# Substitutions in a minibinder against a Nitrospira DUF4258 protein

The target is a DUF4258 domain-containing protein from an unclassified Nitrospira.

Target sequence: MATSPIENIIYASPEKLREIYKKSQYPKLIREGKLTREILKDNELDAERLNETDFPSGTRTQTIIYYDFSNAELYVKVHQYVLPNGNIAGSGKPDPKVIVHNGIRYCFASPGSDLLQQT

Starting binder: MEEILRKFGEVLEEAEKNGRDQVDVELKNGTLRIRLVKDVDEDGDSSYEFLIYLFMKNGSISALGPSADKEKAIEKALKIIEEFLKLL

Predicted complex (target, then binder):
Amino acid sequence: MATSPIENIIYASPEKLREIYKKSQYPKLIREGKLTREILKDNELDAERLNETDFPSGTRTQTIIYYDFSNAELYVKVHQYVLPNGNIAGSGKPDPKVIVHNGIRYCFASPGSDLLQQT
Amino acid sequence: MEEILRKFGEVLEEAEKNGRDQVDVELKNGTLRIRLVKDVDEDGDSSYEFLIYLFMKNGSISALGPSADKEKAIEKALKIIEEFLKLL
């Protein structure tokens, strides 16, 4: 029975995803413009979300993928909140949510999630 | 091509229900792998990420057809499959 790449999915904490991203080739490939960039979501937060997050009016939520359409092993999905002044909220850096690295798909899981207890 | 399209539809249906699916289609000169991961974010928005592999005796290739739009992701994936079949 052939093992599928789907079976190589690991749920990871935000801290682990940031570590993988930082040590990967993605920052260099993105900086050099070698990956296709596609915006999946780019919306201004509505009043409900602004009240929940305490962000200023005009904040945008963005989900962006970077990938190589000719290589399924190069893929990263990031999320960021962009403040009205143009700065990225929080750490100032995008949050990786999905990273394909060395044949493993690392996916975000909230701290304390049961998904993080998989071995 | 009829079997490929049927298997493609089965993968799509299963991934809609369970978030992911994959199938290998045995061909005369290789194996085509059709994989779909449906990723749902914290806001409930979906992305469709098709991963297409072609395994041949002299090596393998792969391609990725992602989109937030289901129909556009399907279009990308079918185009990739069409191009891969030309290599056999």

All structures here are computed, as is every verdict on whether a change strengthens, weakens or maintains binding; nothing was measured.

1. S62Y is predicted to be severely damaging. In the starting design, binder S62 hydrogen-bonds to the backbone of target A72. The mutant cannot be placed reliably on the target, perhaps because tyrosine holds its hydroxyl too far out to make that bond. The starting design remains the current lead.

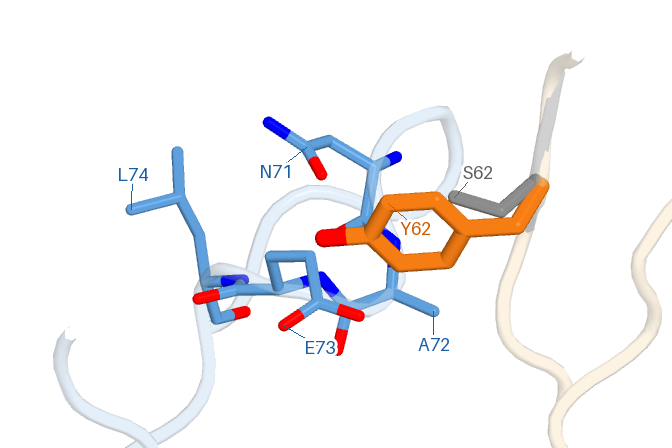
S62Y laid onto the earlier design's pose near target N71, A72, E73 and L74, with the old side chain gray, the new one orange and target residues blue. Throughout, dashed lines are the polar contacts of just the one model drawn; the text counts only contacts that most of the models share.

2. D43E/L51D is predicted to be damaging and is dropped. Binder D43 forms a salt bridge with target K41, and binder L51 rests against target A72. The mutant's pose is uncertain. A charge in place of a hydrophobic contact is a plausible cost, but the longer acid at 43 could also contribute.

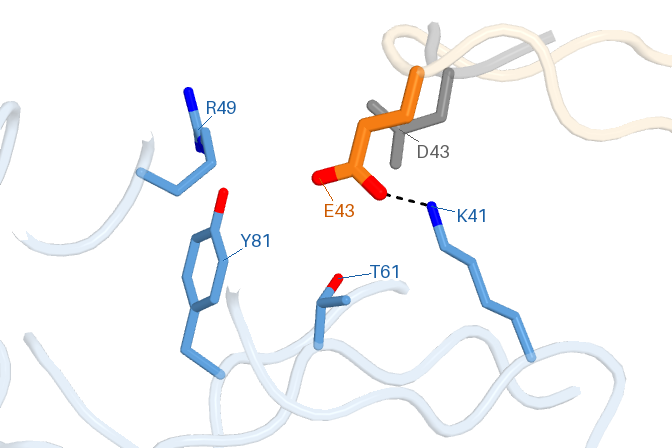
D43E with target K41, R49, T61 and Y81.

3. For S62A, the prediction is damaging, though less so than for S62Y, and again no reliable pose emerges. Alanine adds no bulk, so crowding cannot explain both results. The likely common cause is loss of serine's hydrogen bond to target A72. Serine stays.

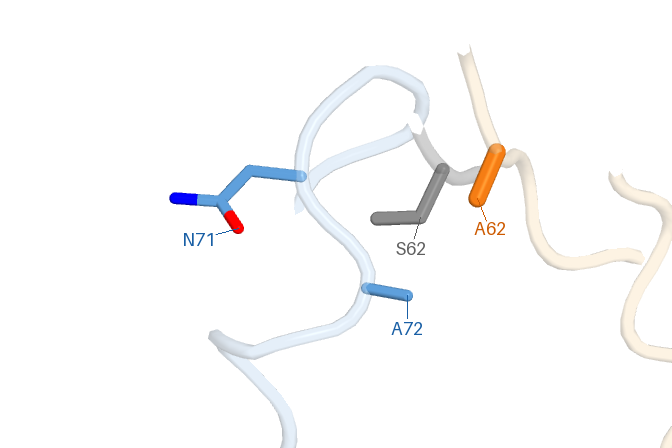
S62A beside target N71 and A72.

4. R20I/L64F is predicted to be tolerated, leaving the current lead in place. Binder I20 keeps arginine's contact with target I9 and adds target I6, while binder Q22 loses its hydrogen bond to target S4. Like leucine, F64 nestles among target Y67, A72 and Y75 and bonds backbone to backbone with target F69. This site appears to have room for a ring.

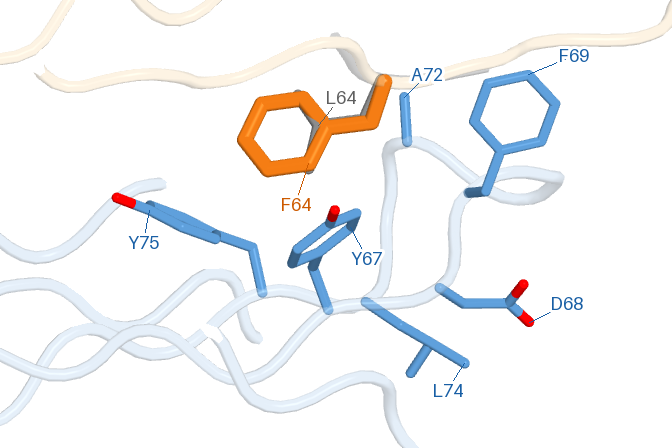
L64F among target Y67, F69, A72 and Y75.

5. V37I is predicted to be advantageous and becomes the current lead. Both side chains lie against target R105, and binder Q22 loses its bond to target S4, so the contacts show no obvious gain. Isoleucine keeps the branching that suits a strand, and its extra carbon may fill the space beside the arginine better.

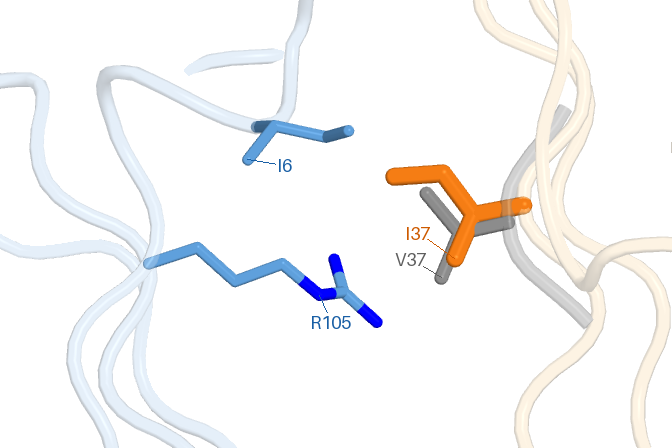
V37I with target I6 and R105.

6. D45N/E49Y comes out as tolerated in the prediction and is not kept. Binder N45 still touches target K41 but has no charge for a salt bridge. Binder Y49 gives up glutamate's salt bridge with target R105 and hydrogen bond to target Y75, lying instead against target I65 and Y75. Binder S47 also loses its bond to target K77, while binder A63 meets target F69. New packing may offset the lost polar contacts.

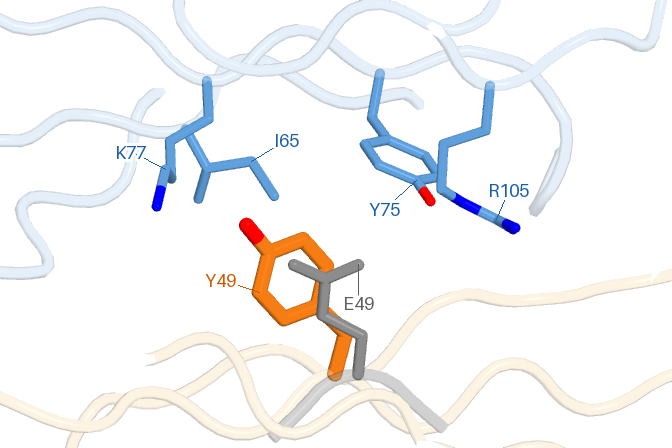
E49Y with target I65, Y75, K77 and R105.

7. A63L is predicted to do severe damage and is discarded. Binder A63 only grazes target F69 and A72, and with leucine there the complex has no dependable pose. Its neighbours, binder S62 and L64, both bond to the target backbone, so extra bulk may disturb a close approach.

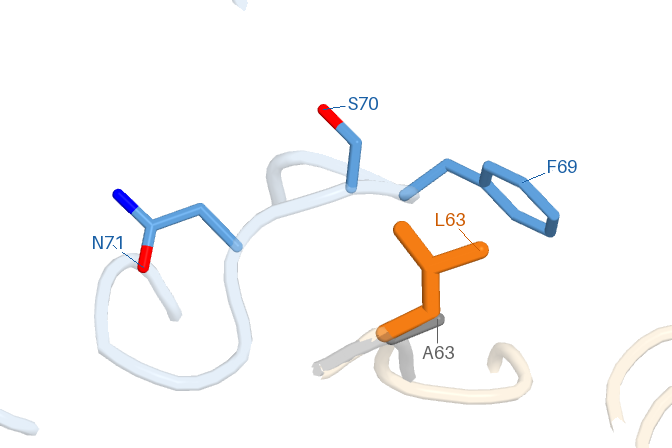
A63L laid onto the earlier design's pose near target F69, S70 and N71.

8. L64M is predicted to be advantageous and joins V37I in the current lead. Methionine keeps leucine's contacts with target Y67, A72 and Y75 and the backbone bond to target F69, and binder Y53 picks up a hydrogen bond to target E73. With the partners at 64 unchanged, the benefit may come from a flexible side chain settling more snugly between the tyrosines.

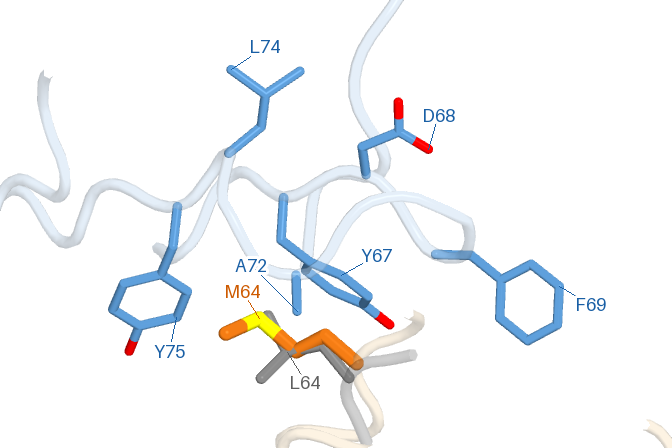
L64M among target Y67, F69, A72 and Y75.

9. With F55A/S67K, the predicted effect is severely damaging, and the pair is dropped. Binder F55 has no lasting target contact and binder S67 only brushes target L40, so the old contacts do not explain why the mutant's pose becomes unreliable. Removing a large ring could unsettle the binder's fold, or the lysine could fit poorly.

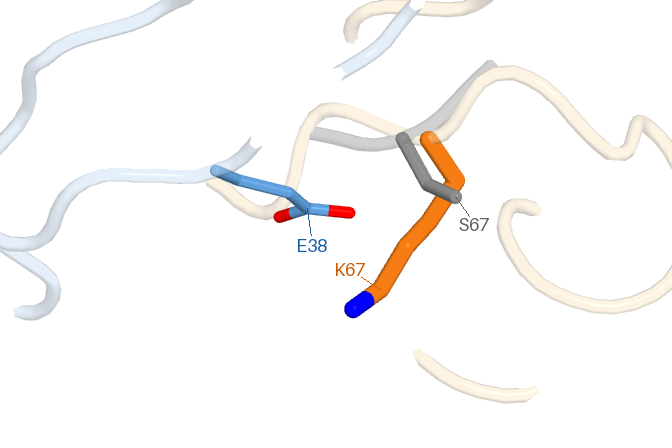
S67K near target E38.

10. A68P is predicted to be damaging, so alanine stays. Proline retains the contact with target L40, which binder S47 now also touches, but binder P66 loses target Y75. A rigid ring in this loop may shift the adjoining strand.

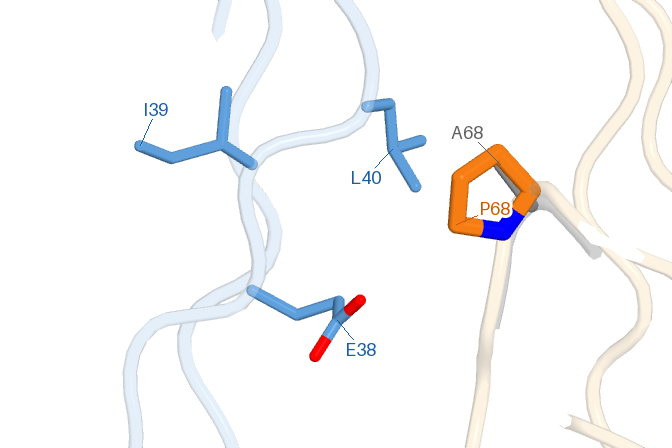
A68P with target E38, I39 and L40.

11. The prediction for L51H is that it is tolerated, and the current lead stands. Histidine keeps leucine's contact with target A72 and adds target Y75, which binder P66 loses. Binder D43 gains a salt bridge with target R49 as binder E42 loses one with target K97. These and other exchanges seem to balance out.

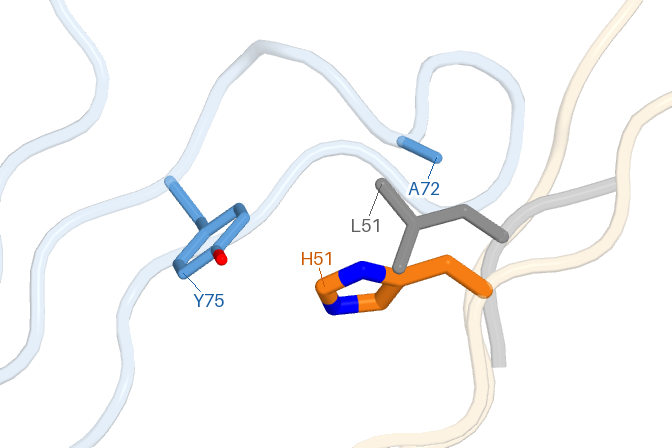
L51H with target A72 and Y75.

12. R35S/S47T is predicted to be advantageous, and both substitutions enter the current lead. Binder T47 preserves serine's hydrogen bond to target K77 and adds packing against target L40, a natural fit for a residue with both a hydroxyl and a methyl. Binder S35 largely gives up arginine's contact with target I6. Binder Q22 regains its bond to target S4, while binder E42 loses its salt bridge with target K97. Either substitution could account for the gain.

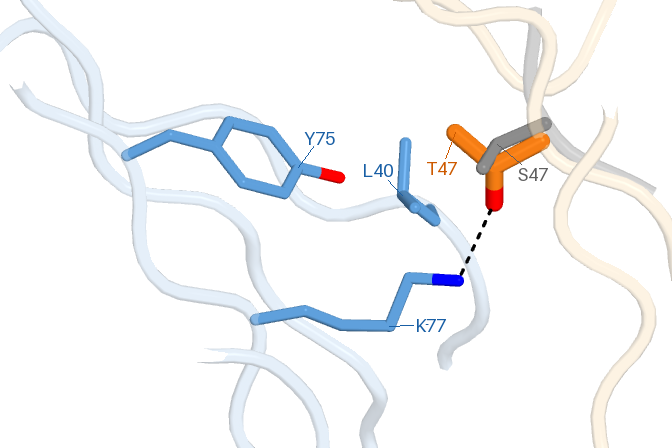
S47T with target L40, Y75 and K77.

13. D39P/D43T is predicted to be severely damaging and goes no further. Binder D39 bridges to target K77 and R105, whereas proline scarcely reaches R105 and suits a strand poorly. Binder T43 touches target K97 instead of pairing with target K41, and binder D41 switches from target K41 to K77. Removing acids from this positively charged region probably costs more than the new contacts repay.

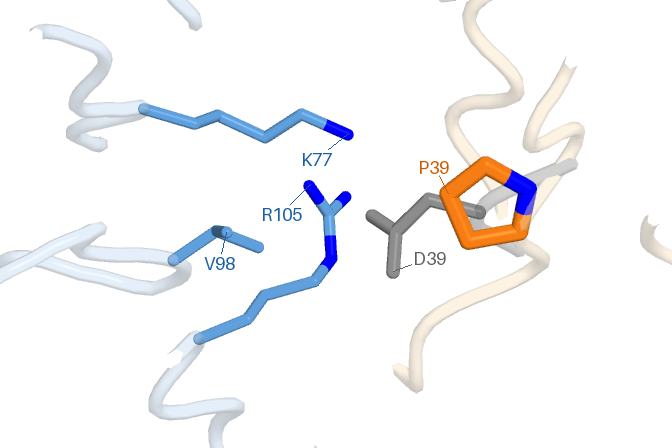
D39P with target K77, V98 and R105.

14. Severe damage is also predicted for D43L/Y53W, which is set aside. Binder L43 cannot form a salt bridge with target K41, and binder D41 and D45 lose contacts with that lysine too. Binder W53 lacks tyrosine's hydroxyl and its bond to target E73, and binder S62 loses its bond to target A72. Separate parts of the interface suffer, so neither substitution can be singled out.

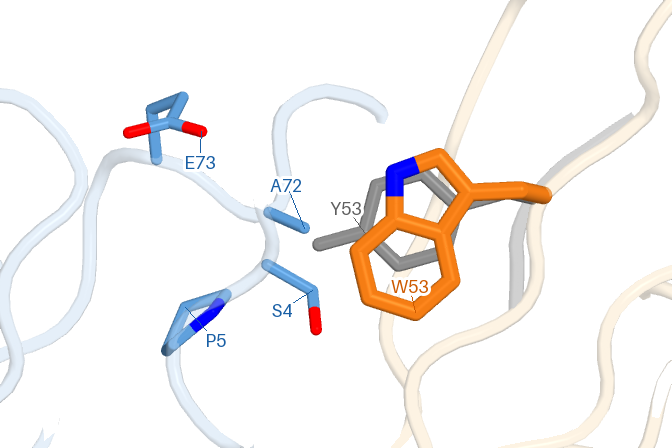
Y53W with target S4, P5, A72 and E73.

15. R20P/L36A is predicted to be advantageous and is carried into the current lead. Binder P20 touches target I6 and I9 as arginine did, while position 36 loses a faint contact with target I6. Binder Q22 and R33 now engage target E7, the latter through a salt bridge, and binder Y53 meets target A72, although binder D41 loses its bridge to target K41. Proline may steady its loop, but the smaller residue at 36 could equally be responsible.

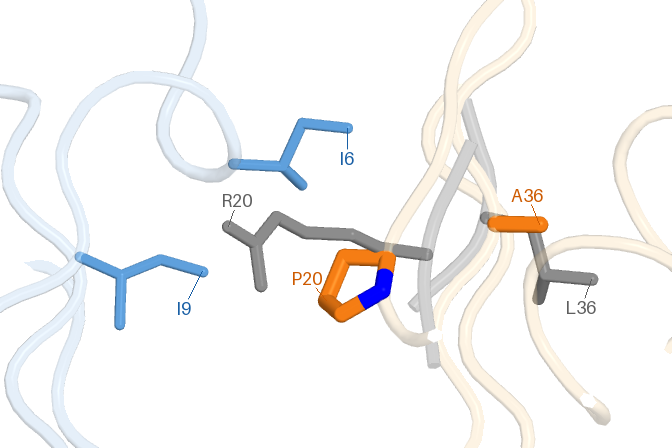
R20P/L36A with target I6 and I9.

16. N58D is predicted to be tolerated and is not adopted. Neither residue in this binder loop makes lasting contact with the target. Elsewhere, binder V11 and D21 engage target T3 and binder P20 bonds to the backbone of target I6, while binder Q22 lets go of target S4 and E7. The target's N-terminus may simply have several comparable arrangements.

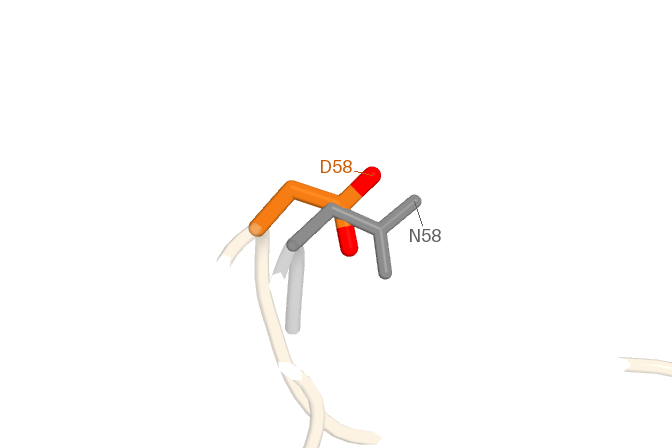
N58D, with no target residue close enough to be drawn.

17. For P66S, the predicted outcome is severely damaging, so proline stays. Its ring sits against target I65, Y67 and Y75, whereas serine only skims target E38, L40 and I65. The target's N-terminus rearranges just as it did with N58D, which points to the lost hydrophobic packing as the likely cause.

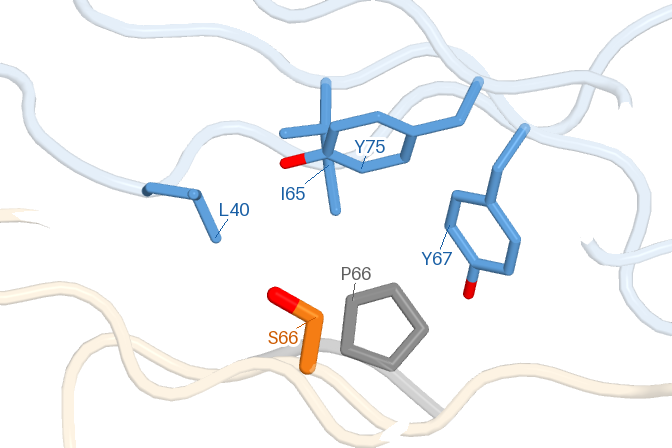
P66S with target L40, I65, Y67 and Y75.

18. D39E/E49N is predicted to be tolerated, and the current lead holds. Binder N49 gives up glutamate's interactions with target Y75 and R105. The longer E39 appears to take them over, hydrogen-bonding to target Y75, touching target V98 and bridging to target R105 as well as K77. This suggests that an acid can serve this patch from either strand.

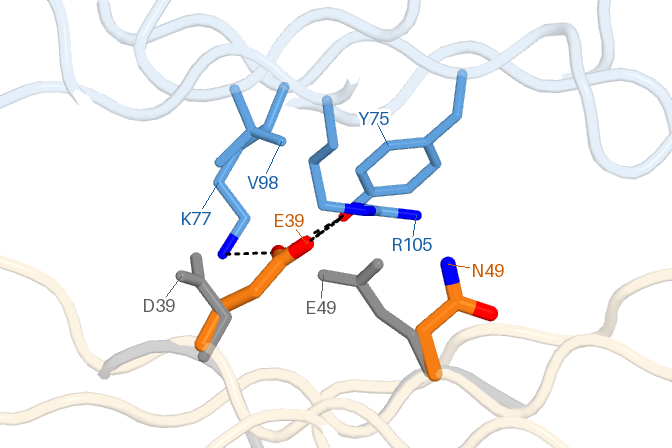
D39E/E49N with target Y75, K77, V98 and R105.

The best design overall is mutant 15, which carries R20P/R35S/L36A/V37I/S47T/L64M. It is predicted to bind far better than the starting design, with a confidently modelled interface.

Final binder: MEEILRKFGEVLEEAEKNGPDQVDVELKNGTLRISAIKDVDEDGDSTYEFLIYLFMKNGSISAMGPSADKEKAIEKALKIIEEFLKLL

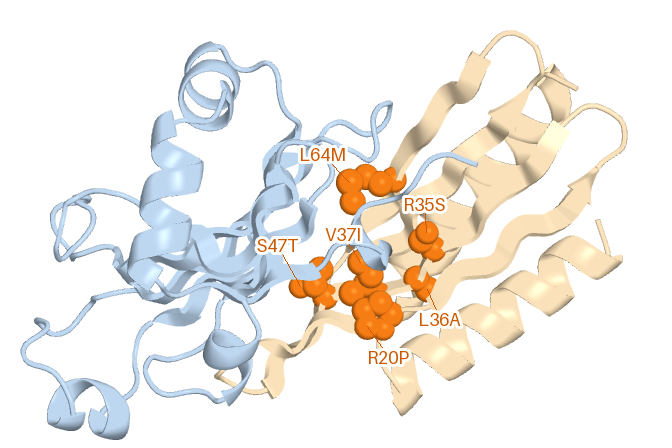
The whole final complex, with the target pale blue, the binder pale orange and side chains that differ from the start as orange spheres.

The predictions favor a close fit between the binder's fourth strand and the target surface around I65, Y67, A72 and Y75. On the binder, that means serine at 62 to bond with the target backbone, a small residue at 63, a hydrophobic one at 64, preferably methionine, and proline at 66. Nearby, binder Y53 supplies a hydroxyl for target E73, and position 51 accepts leucine or histidine.

They also favor acids facing target K41, K77 and R105, supplied by binder D39, D43, D45 and E49. There is some latitude at 45 and 49, but every mutant that changed D43 fared worse, always alongside another substitution. Isoleucine at binder 37 suits target R105, and threonine at 47 can reach both target L40 and K77. Binder P20 covers target I6 and I9, and binder R33 pairs with target E7, though contacts near the target's N-terminus vary between models.

On these predictions, the changes to avoid are replacing binder S62 or P66, enlarging A63 and putting proline at 68. Removing acids at both 39 and 43 is also disfavored, and the paired results advise caution with aspartate at 51, tryptophan at 53, alanine at 55 and lysine at 67.